Interface edits in a minibinder against a MarR-type protein

The target is an HTH marR-type domain-containing protein from Microbacteriaceae.

Target sequence: MTSQPTDILESLLTSTHRLTRIAAQETGRTTSPAVWRTLSILTTDGSLRVGDLAKASRVSQPTMTKLLRGLVDDELVYRIADDDDSRAWLIAISDKGTRALVEWRSQLADALGSLFADLDEAEWAVLDHAAQLLATRVSTEAVPA

Starting binder: SRRRYWRERREELREEIIEVAREKGVSEEDLEEVAEILLRIRDLTTLYQILRRLRRGSPEEVREFVRMFIEIFKRR

A model of the two together, with the target as the first chain:
């Protein structure tokens, strides 16, 4: 029986949500998920005003402002004057912030290692191909609804 | 200024990816294909992930990845 494309996508959505939860539990993380979500948005969408960033990160603007203080202090992001409105600030991710996000994702992946320890090279090749297919679909500019 | 930073950082990552791939023995023909595909990747962390993978891989592993990368991304 051949799986329908929507069944496959549903399974991928379910499995990836579960994997993220498992990895997060295994790392014993202390950093708010909102931090990593915020950095991820900036790597994809570029510089954003605090209000737009809060909306995209699904937190209130006061919460985002507090979170950004820590991110700026840690040099993971920085503020830029908005060329169109010198009284406004844009938030941009730094090189250090980009590397921190990549390293965090690598730590999550390492935490999943035992879950996949019995896979052989052919099975890893299937997963690798699937991961690259997904990357081609999600790493490009999103089309507005 | 912020748009200049983003373009420059992506361009630096793309150039570095090409240099590492060449060092690992990827052909100039494939490097040209990779370069065109990299221009379509906007996400900095995706570029960083590619770079890390090329740096960590043996020449054989890099060649296999590049072939798969070209095959998959050409369809997009």
């Amino acid at each position: 029986m051949t799986s329908q494309p929507t069944d496959i996508l549903e399974s991928l959505l379910t499995s990836t949500h579960r994997l993220t939860r498992i990895a997060a539990q295994e790392t014993g993380r202390t950093t708010s998920p909102a931090v990593w979500r915020t950095l991820s948005i900036l790597t994809t969408d570029g510089s954003l005003r605090v209000g737009d960033l809060a909306k995209a990160s699904r937190v209130s603007q006061p919460t985002m402002t507090k979170l950004l203080r820590g991110l700026v202090d840690d040099e993971l992001v920085y503020r830029i004057a908005d060329d169109d409105d010198s009284r406004a600030w844009l938030i941009a991710i730094s090189d250090k912030g980009t590397r921190a996000l990549v390293e965090w994702r690598s730590q999550l992946a390492d935490a999943l290692g035992s879950l996949f320890a019995d896979l052989d090279e052919a099975e890893w090749a299937v997963l690798d191909h699937a991961a690259q297919l997904l990357a081609t679909r999600v790493s490009t500019e999103a089309v507005p609804a | 200024s912020r748009r200049r930073y983003w373009r420059e950082r992506r361009e630096e990552l793309r150039e570095e990816i090409i240099e590492v791939a060449r060092e690992k023995g990827v052909s100039e023909e494939d490097l040209e294909e990779v370069a065109e595909i990299l221009l379509r990747i906007r996400d900095l962390t995706t570029l960083y992930q590619i770079l890390r993978r090329l740096r960590r891989g043996s020449p054989e592993e890099v060649r296999e990845f590049v072939r798969m990368f070209i095959e998959i991304f050409k369809r997009r």

Every structure and every effect on binding described here comes from computation, not from experiment.

1. W6->R with R9->Q, both in binder helix 1, leaves predicted binding about the same, so the starting design remains the incumbent. W6 lies against target L42, T43 and G46, and arginine stays on that patch, hydrogen bonding to the backbone of L42 and T43. Q9 gives up a salt bridge to target D95 but hydrogen bonds to target T98 and the I93 backbone. The gains and losses may cancel.

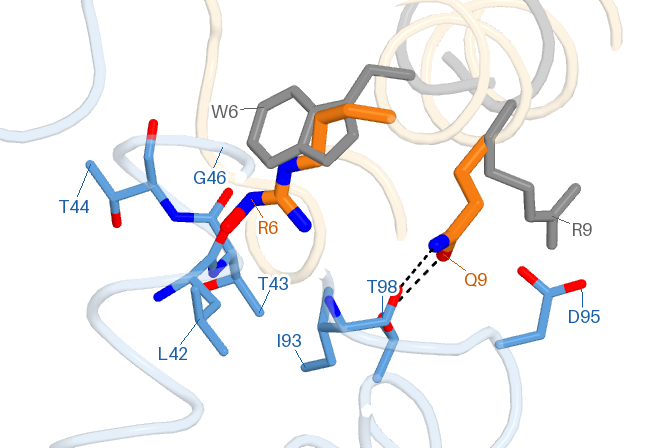
W6->R and R9->Q near target L42, T43, G46, I93, D95 and T98, with old side chains gray, new ones orange and target residues blue. Only one of the repeated predictions is pictured each time, with dashes for its possible hydrogen bonds; a bond that most other predictions lack is treated as absent in the text.

2. R42->T, T46->H, Y48->D and I72->L together make little difference to predicted binding and are not kept. T42 loses the loop's salt bridge to target E141, while D48 in helix 3 forms one with target R99. H46 reaches target A135 and hydrogen bonds to S139. In helix 4, L72 holds on to target Q132 and L133 but leaves H129 and T136. Helpful and harmful edits could be masking each other.

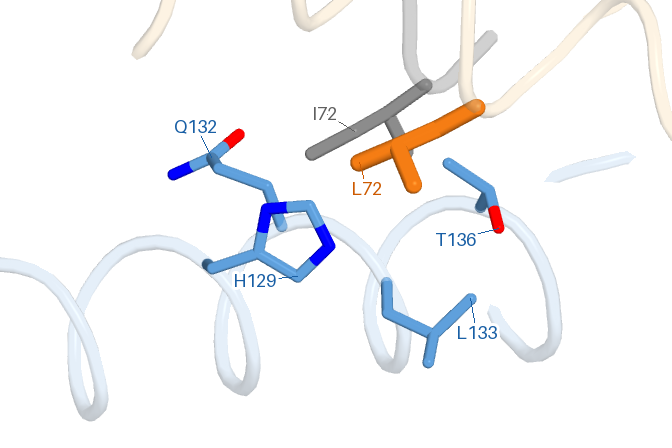
I72->L beside target H129, Q132, L133 and T136.

3. The mutant with W6->R and R75->A is a poorer predicted binder. It cannot be placed reliably on the target, so its contacts are unknown. R75, in helix 4, only grazes target L133 in the incumbent. Since R6 is tolerated in mutant 1, the cost may come from losing R75, or from putting R6 near a still positive R9.

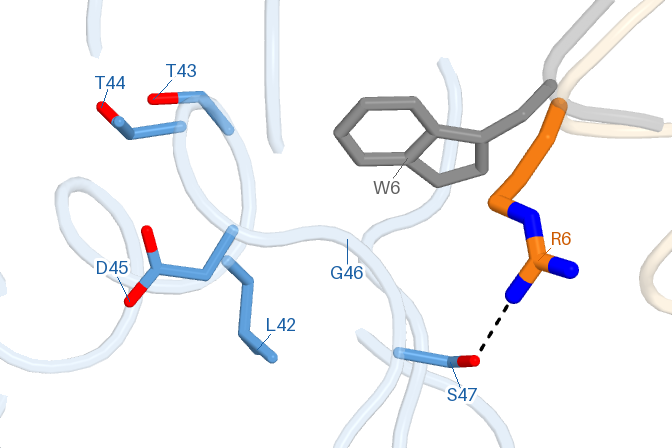
W6->R by the target stretch from L42 to S47.

4. D43->S plus R52->L is predicted to weaken binding greatly. In the incumbent, loop residue D43 hydrogen bonds to target T43 and T44, whereas R52 has only marginal contact with target V102 and S106. No trustworthy bound arrangement emerges for the mutant. A shorter, neutral serine may fail to replace the aspartate's bonds, although the leucine could also contribute.

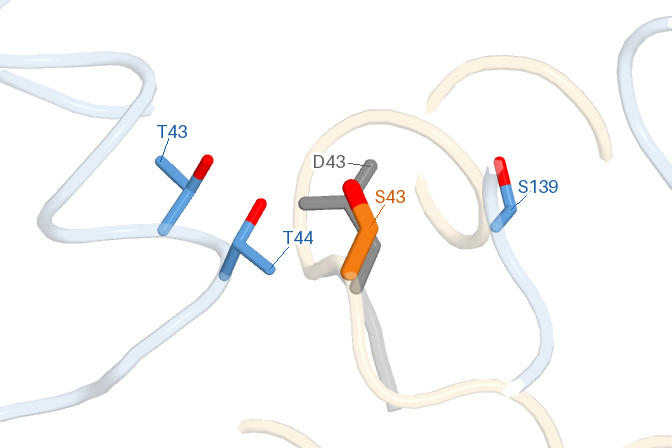
D43->S with target T43, T44 and S139.

5. With F73->T and R76->E, predicted binding is essentially unchanged, and the incumbent stays. The small T73 retains little of the ring's contact with target T136. At the binder's C terminus, E76 loses hydrogen bonds to target T140 and the T136 backbone, but also removes a positive charge from beside target R137. That relief, and a new backbone bond from binder R42 to target S139, may offset the losses.

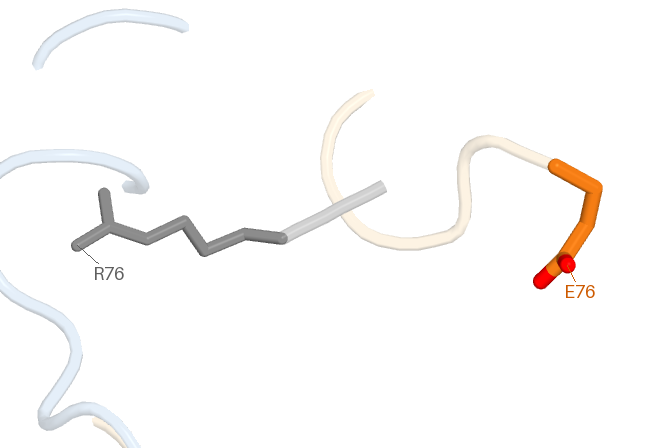
R76->E, with the old binder laid onto the new pose and no target residue near enough to draw.

6. Combining Y5->I and I72->K gives a poorer predicted binder, whose position on the target is uncertain. The incumbent's Y5 hydrogen bonds to target D95, which an isoleucine side chain cannot do. I72 nestles among target H129, Q132, L133 and T136. Burying a lysine's charge there is a plausible cost, given that leucine is tolerated, but the two edits are not separated.

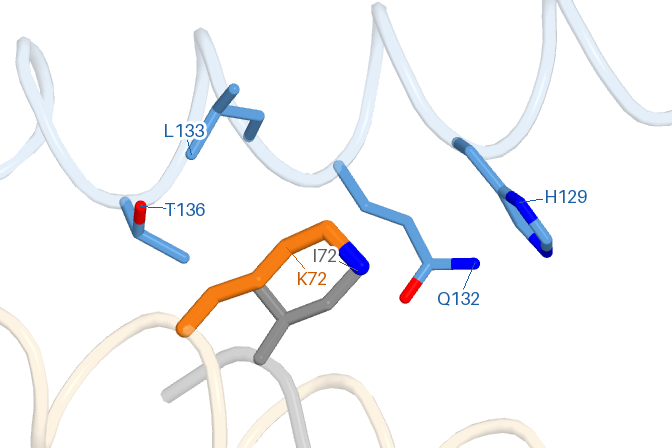
I72->K among target H129, Q132, L133 and T136.

7. Y5->L, R9->M, T45->A and F73->D are together predicted to weaken binding sharply. There is no dependable model of this complex, so only the old contacts offer clues. The edits remove the groups through which Y5 and R9 bond to target D95 and T45 bonds to target R105. They also put a charge in place of the ring that rests on target T136. No single edit can be blamed.

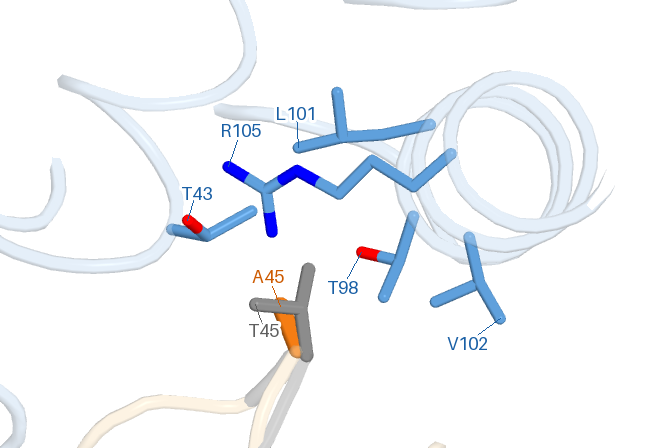
T45->A, with the mutant laid onto the incumbent's pose, near target T43, L101, V102 and R105.

8. T45->A with T46->Y, in helix 3, is predicted to strengthen binding, and this mutant becomes the incumbent. Where T46 touches only target S139, tyrosine also covers A135 and extends its hydroxyl to Q132. A45 keeps contact with target T43 but loses L101, V102 and the bond to R105, and binder Q49 takes over at V102 and R105. The tyrosine's reach is an appealing explanation, though alanine may help too. Evidently T45->A is not harmful in every setting.

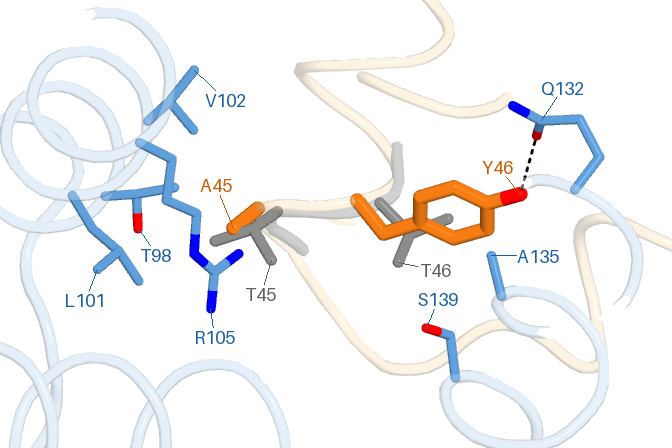
T45->A and T46->Y with target L101, V102, R105, Q132, A135 and S139.

9. R9->G and Y48->K yield a poorer predicted binder. Glycine loses the salt bridge to target D95. K48 forms its own bridge to D95 and stays against target T98, but lacks the tyrosine's contact with R99. Binder Q49 also lets go of target V102 and R105. Restoring the charge pair is apparently not enough, and glycine may loosen helix 1 as well.

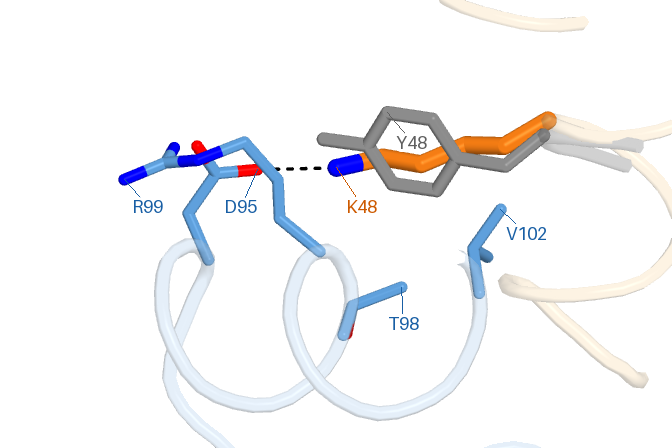
Y48->K near target D95, T98, R99 and V102.

10. W6->Y plus L44->P is neither a better nor a poorer predicted binder, and is set aside. Like tryptophan, Y6 lies on target G46, and it adds hydrogen bonds to the backbone of target L42 and I93. Proline has no amide hydrogen, and position 44 loses its backbone bond to target T43, but binder A45 gains one to that residue. The start of helix 3 seems able to adjust.

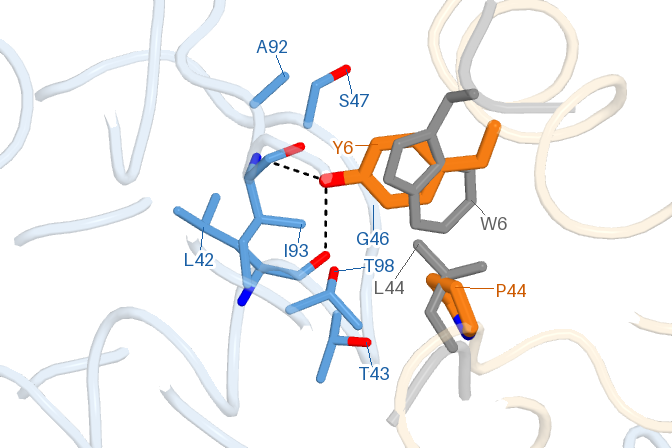
W6->Y and L44->P with target L42, T43, G46 and I93.

11. R9->V together with D43->K makes a much poorer predicted binder, with no reliable docked structure. Valine cannot keep the salt bridge to target D95, and lysine reverses the charge of a residue that hydrogen bonds to target T43. Both this mutant and mutant 4 replace D43 and fare very badly, which suggests the aspartate matters, although each carries another edit.

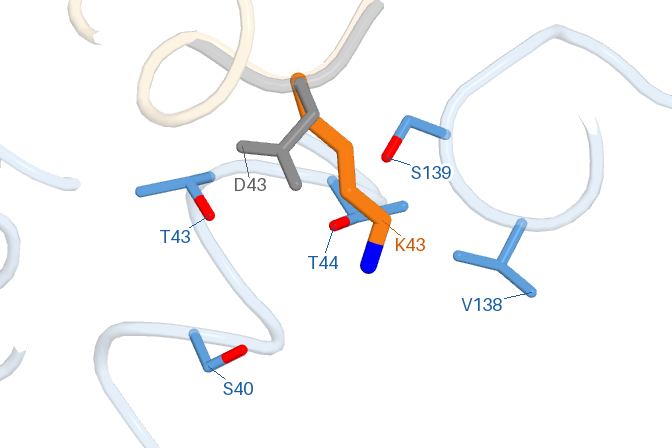
D43->K, with the mutant laid onto the incumbent's pose, beside target T43, T44 and S139.

12. Predicted binding holds level after L44->N and F65->Q, so neither is carried forward. N44 loses the backbone bond to target T43 and only brushes T98. In helix 4, Q65 hydrogen bonds to target Q132, on which the phenylalanine rests in the incumbent, while binder Y46 loses its bond to the same glutamine. This looks like an exchange of partners with no net benefit.

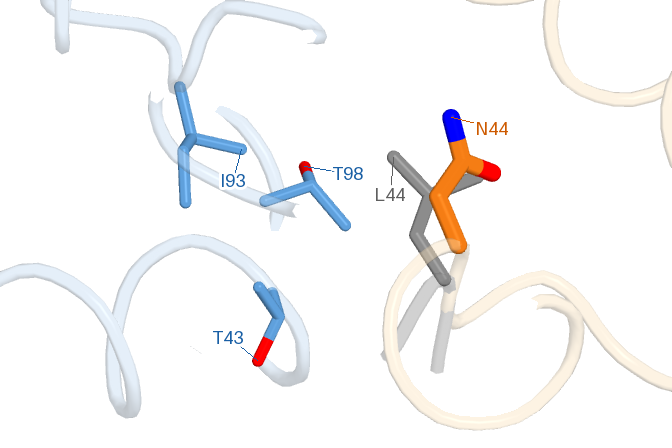
L44->N near target T43, I93 and T98.

13. Y5->L with R9->Q produces a better predicted binder, which takes over as the incumbent. Position 5 shifts from target Y78 to I80, a natural hydrophobic partner for leucine. Q9 again trades the salt bridge to target D95 for hydrogen bonds to T98 and the I93 backbone. Meanwhile binder R4 pairs with target D95, R3 settles on target Y78, and W6 bonds to the target T43 backbone. The gain may reflect this broader reseating of helix 1, since Q9 makes the same bonds in mutant 1 without a net advantage.

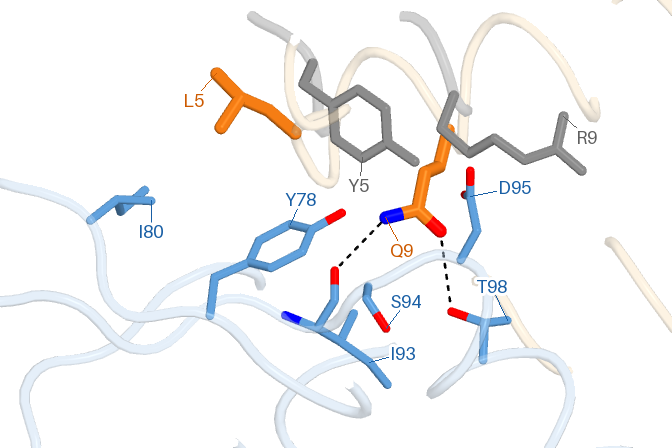
Y5->L and R9->Q with target Y78, I80, I93, D95 and T98.

14. R2->A and E23->A, both in helix 1, are predicted to weaken binding. Neither position has a lasting contact with the target before or after, so direct contacts do not explain the result. Binder R3 leaves target Y78 and Q9 loses its bond to target T98, while other contacts appear, so the effect may be indirect.

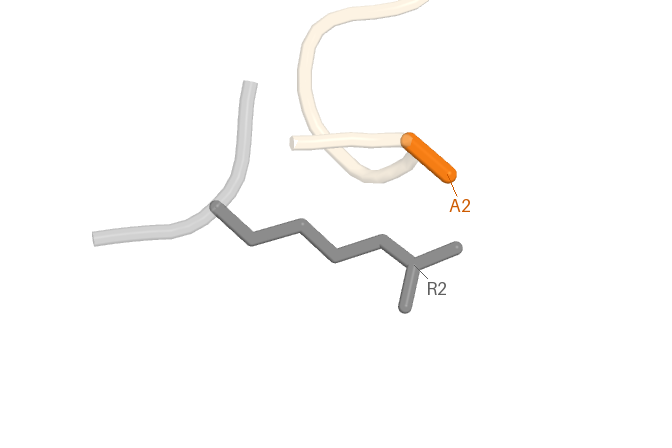
R2->A, with the old binder laid onto the new pose and no target residue within drawing range.

15. R10->L, Q49->M, F69->L and I72->L are jointly predicted to strengthen binding, and all four enter the incumbent. In helix 4, L69 meets target Q132, whereas F69 has no stable contact, and L72 preserves the contacts with target H129, Q132 and L133. L10 stays off the target, and M49 only skims target V102. Binder D43 gains contact with target T44 and a hydrogen bond to S139. A snugger fit of helix 4 is plausible, but the credit belongs to the set.

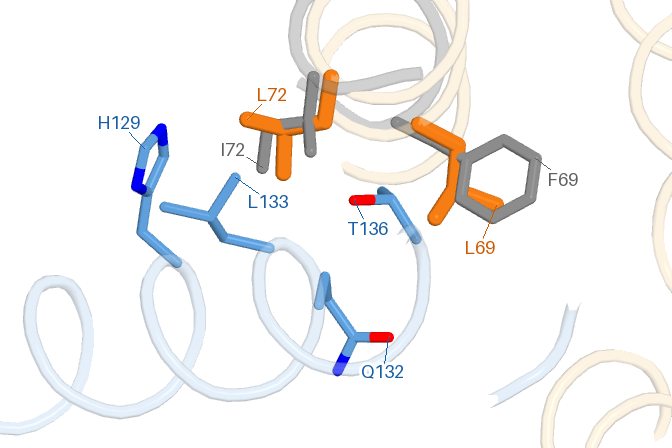
F69->L and I72->L facing target H129, Q132, L133 and T136.

16. The mutant carrying R2->M, L72->F, R75->P and R76->M is a far poorer predicted binder. Its placement is too uncertain to read contacts from. Phenylalanine may be too bulky for the spot L72 fills at target H129, Q132 and L133, and proline may distort the end of helix 4. Any benefit of removing R75's charge from beside target R137 is outweighed.

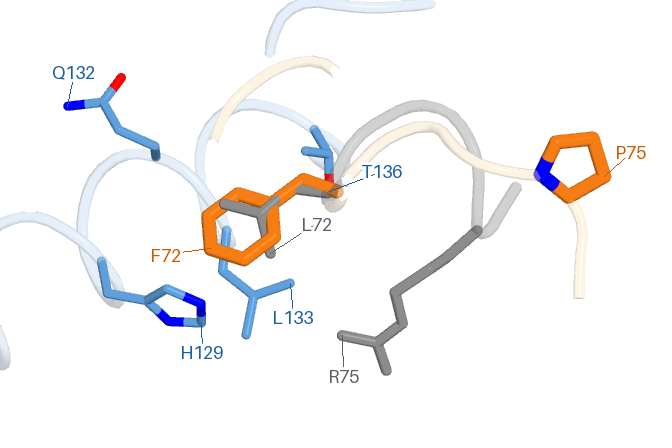
L72->F and R75->P, with the mutant laid onto the incumbent's pose, near target H129, Q132, L133 and T136.

17. R2->A with I18->M has no appreciable effect on predicted binding, and the incumbent stands. Neither helix 1 position engages the target consistently in either design. Because R2->A is tolerated here, E23->A becomes the likelier cause of the loss in mutant 14, though the backgrounds differ.

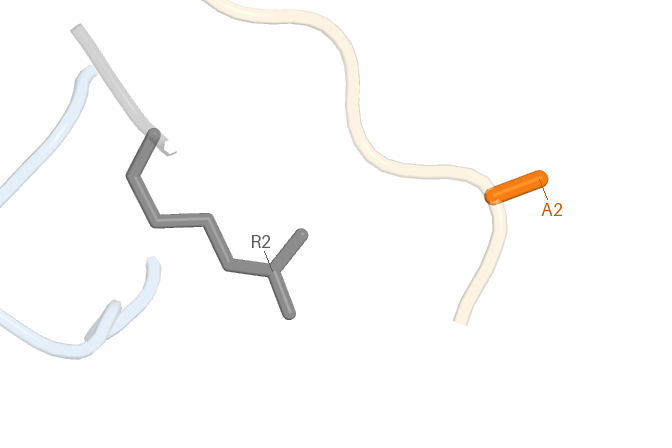
R2->A, with the old binder overlaid on the new pose and no target residue close enough to show.

The best design overall is mutant 15, a far better predicted binder than the start, with a confidently modelled interface. It carries Y5->L, R9->Q, R10->L, T45->A, T46->Y, Q49->M, F69->L and I72->L.

Final binder: SRRRLWREQLEELREEIIEVAREKGVSEEDLEEVAEILLRIRDLAYLYMILRRLRRGSPEEVREFVRMLIELFKRR

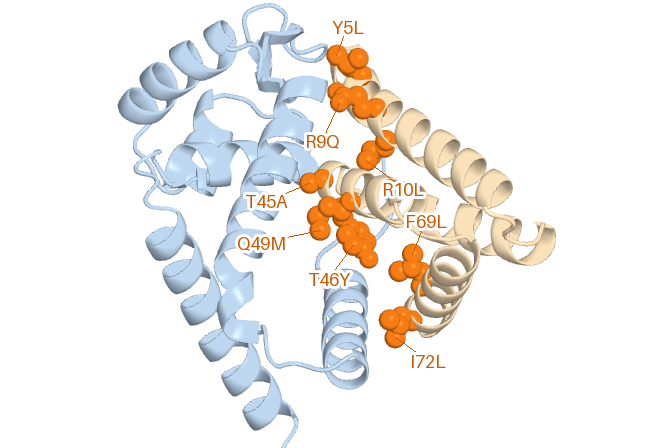
The whole final complex, with the target pale blue, the binder pale orange and side chains that differ from the start as orange spheres.

The predictions favor a nonpolar face on binder helix 4, with F65, M68, L69, L72 and F73 covering target H129, Q132, L133 and T136. In helix 3 they favor tyrosine at 46, long enough to lie over target A135 and S139 and bond to Q132, accompanied by a small residue at 45. Binder Y48 supplies a ring against target R99 and V102, while R42 and R53 offer positive charges to target E141 and D128.

In the loop, aspartate is favored at 43, between target T44 and S139. Helix 1 does well with an aromatic residue at 6 over target G46, and with glutamine at 9 bonding to the target I93 backbone, introduced alongside leucine at 5. Positions 6, 42, 44, 48, 65 and 73 each accept an alternative in some combination.

The predictions disfavor mutants that replace D43, put lysine or phenylalanine at 72, put aspartate at 73, or place glycine at 9 or proline at 75. Removing E23 or R75 also deserves caution despite their slight or absent contacts. All of these warnings come from combined edits, so each is an inference about the position concerned.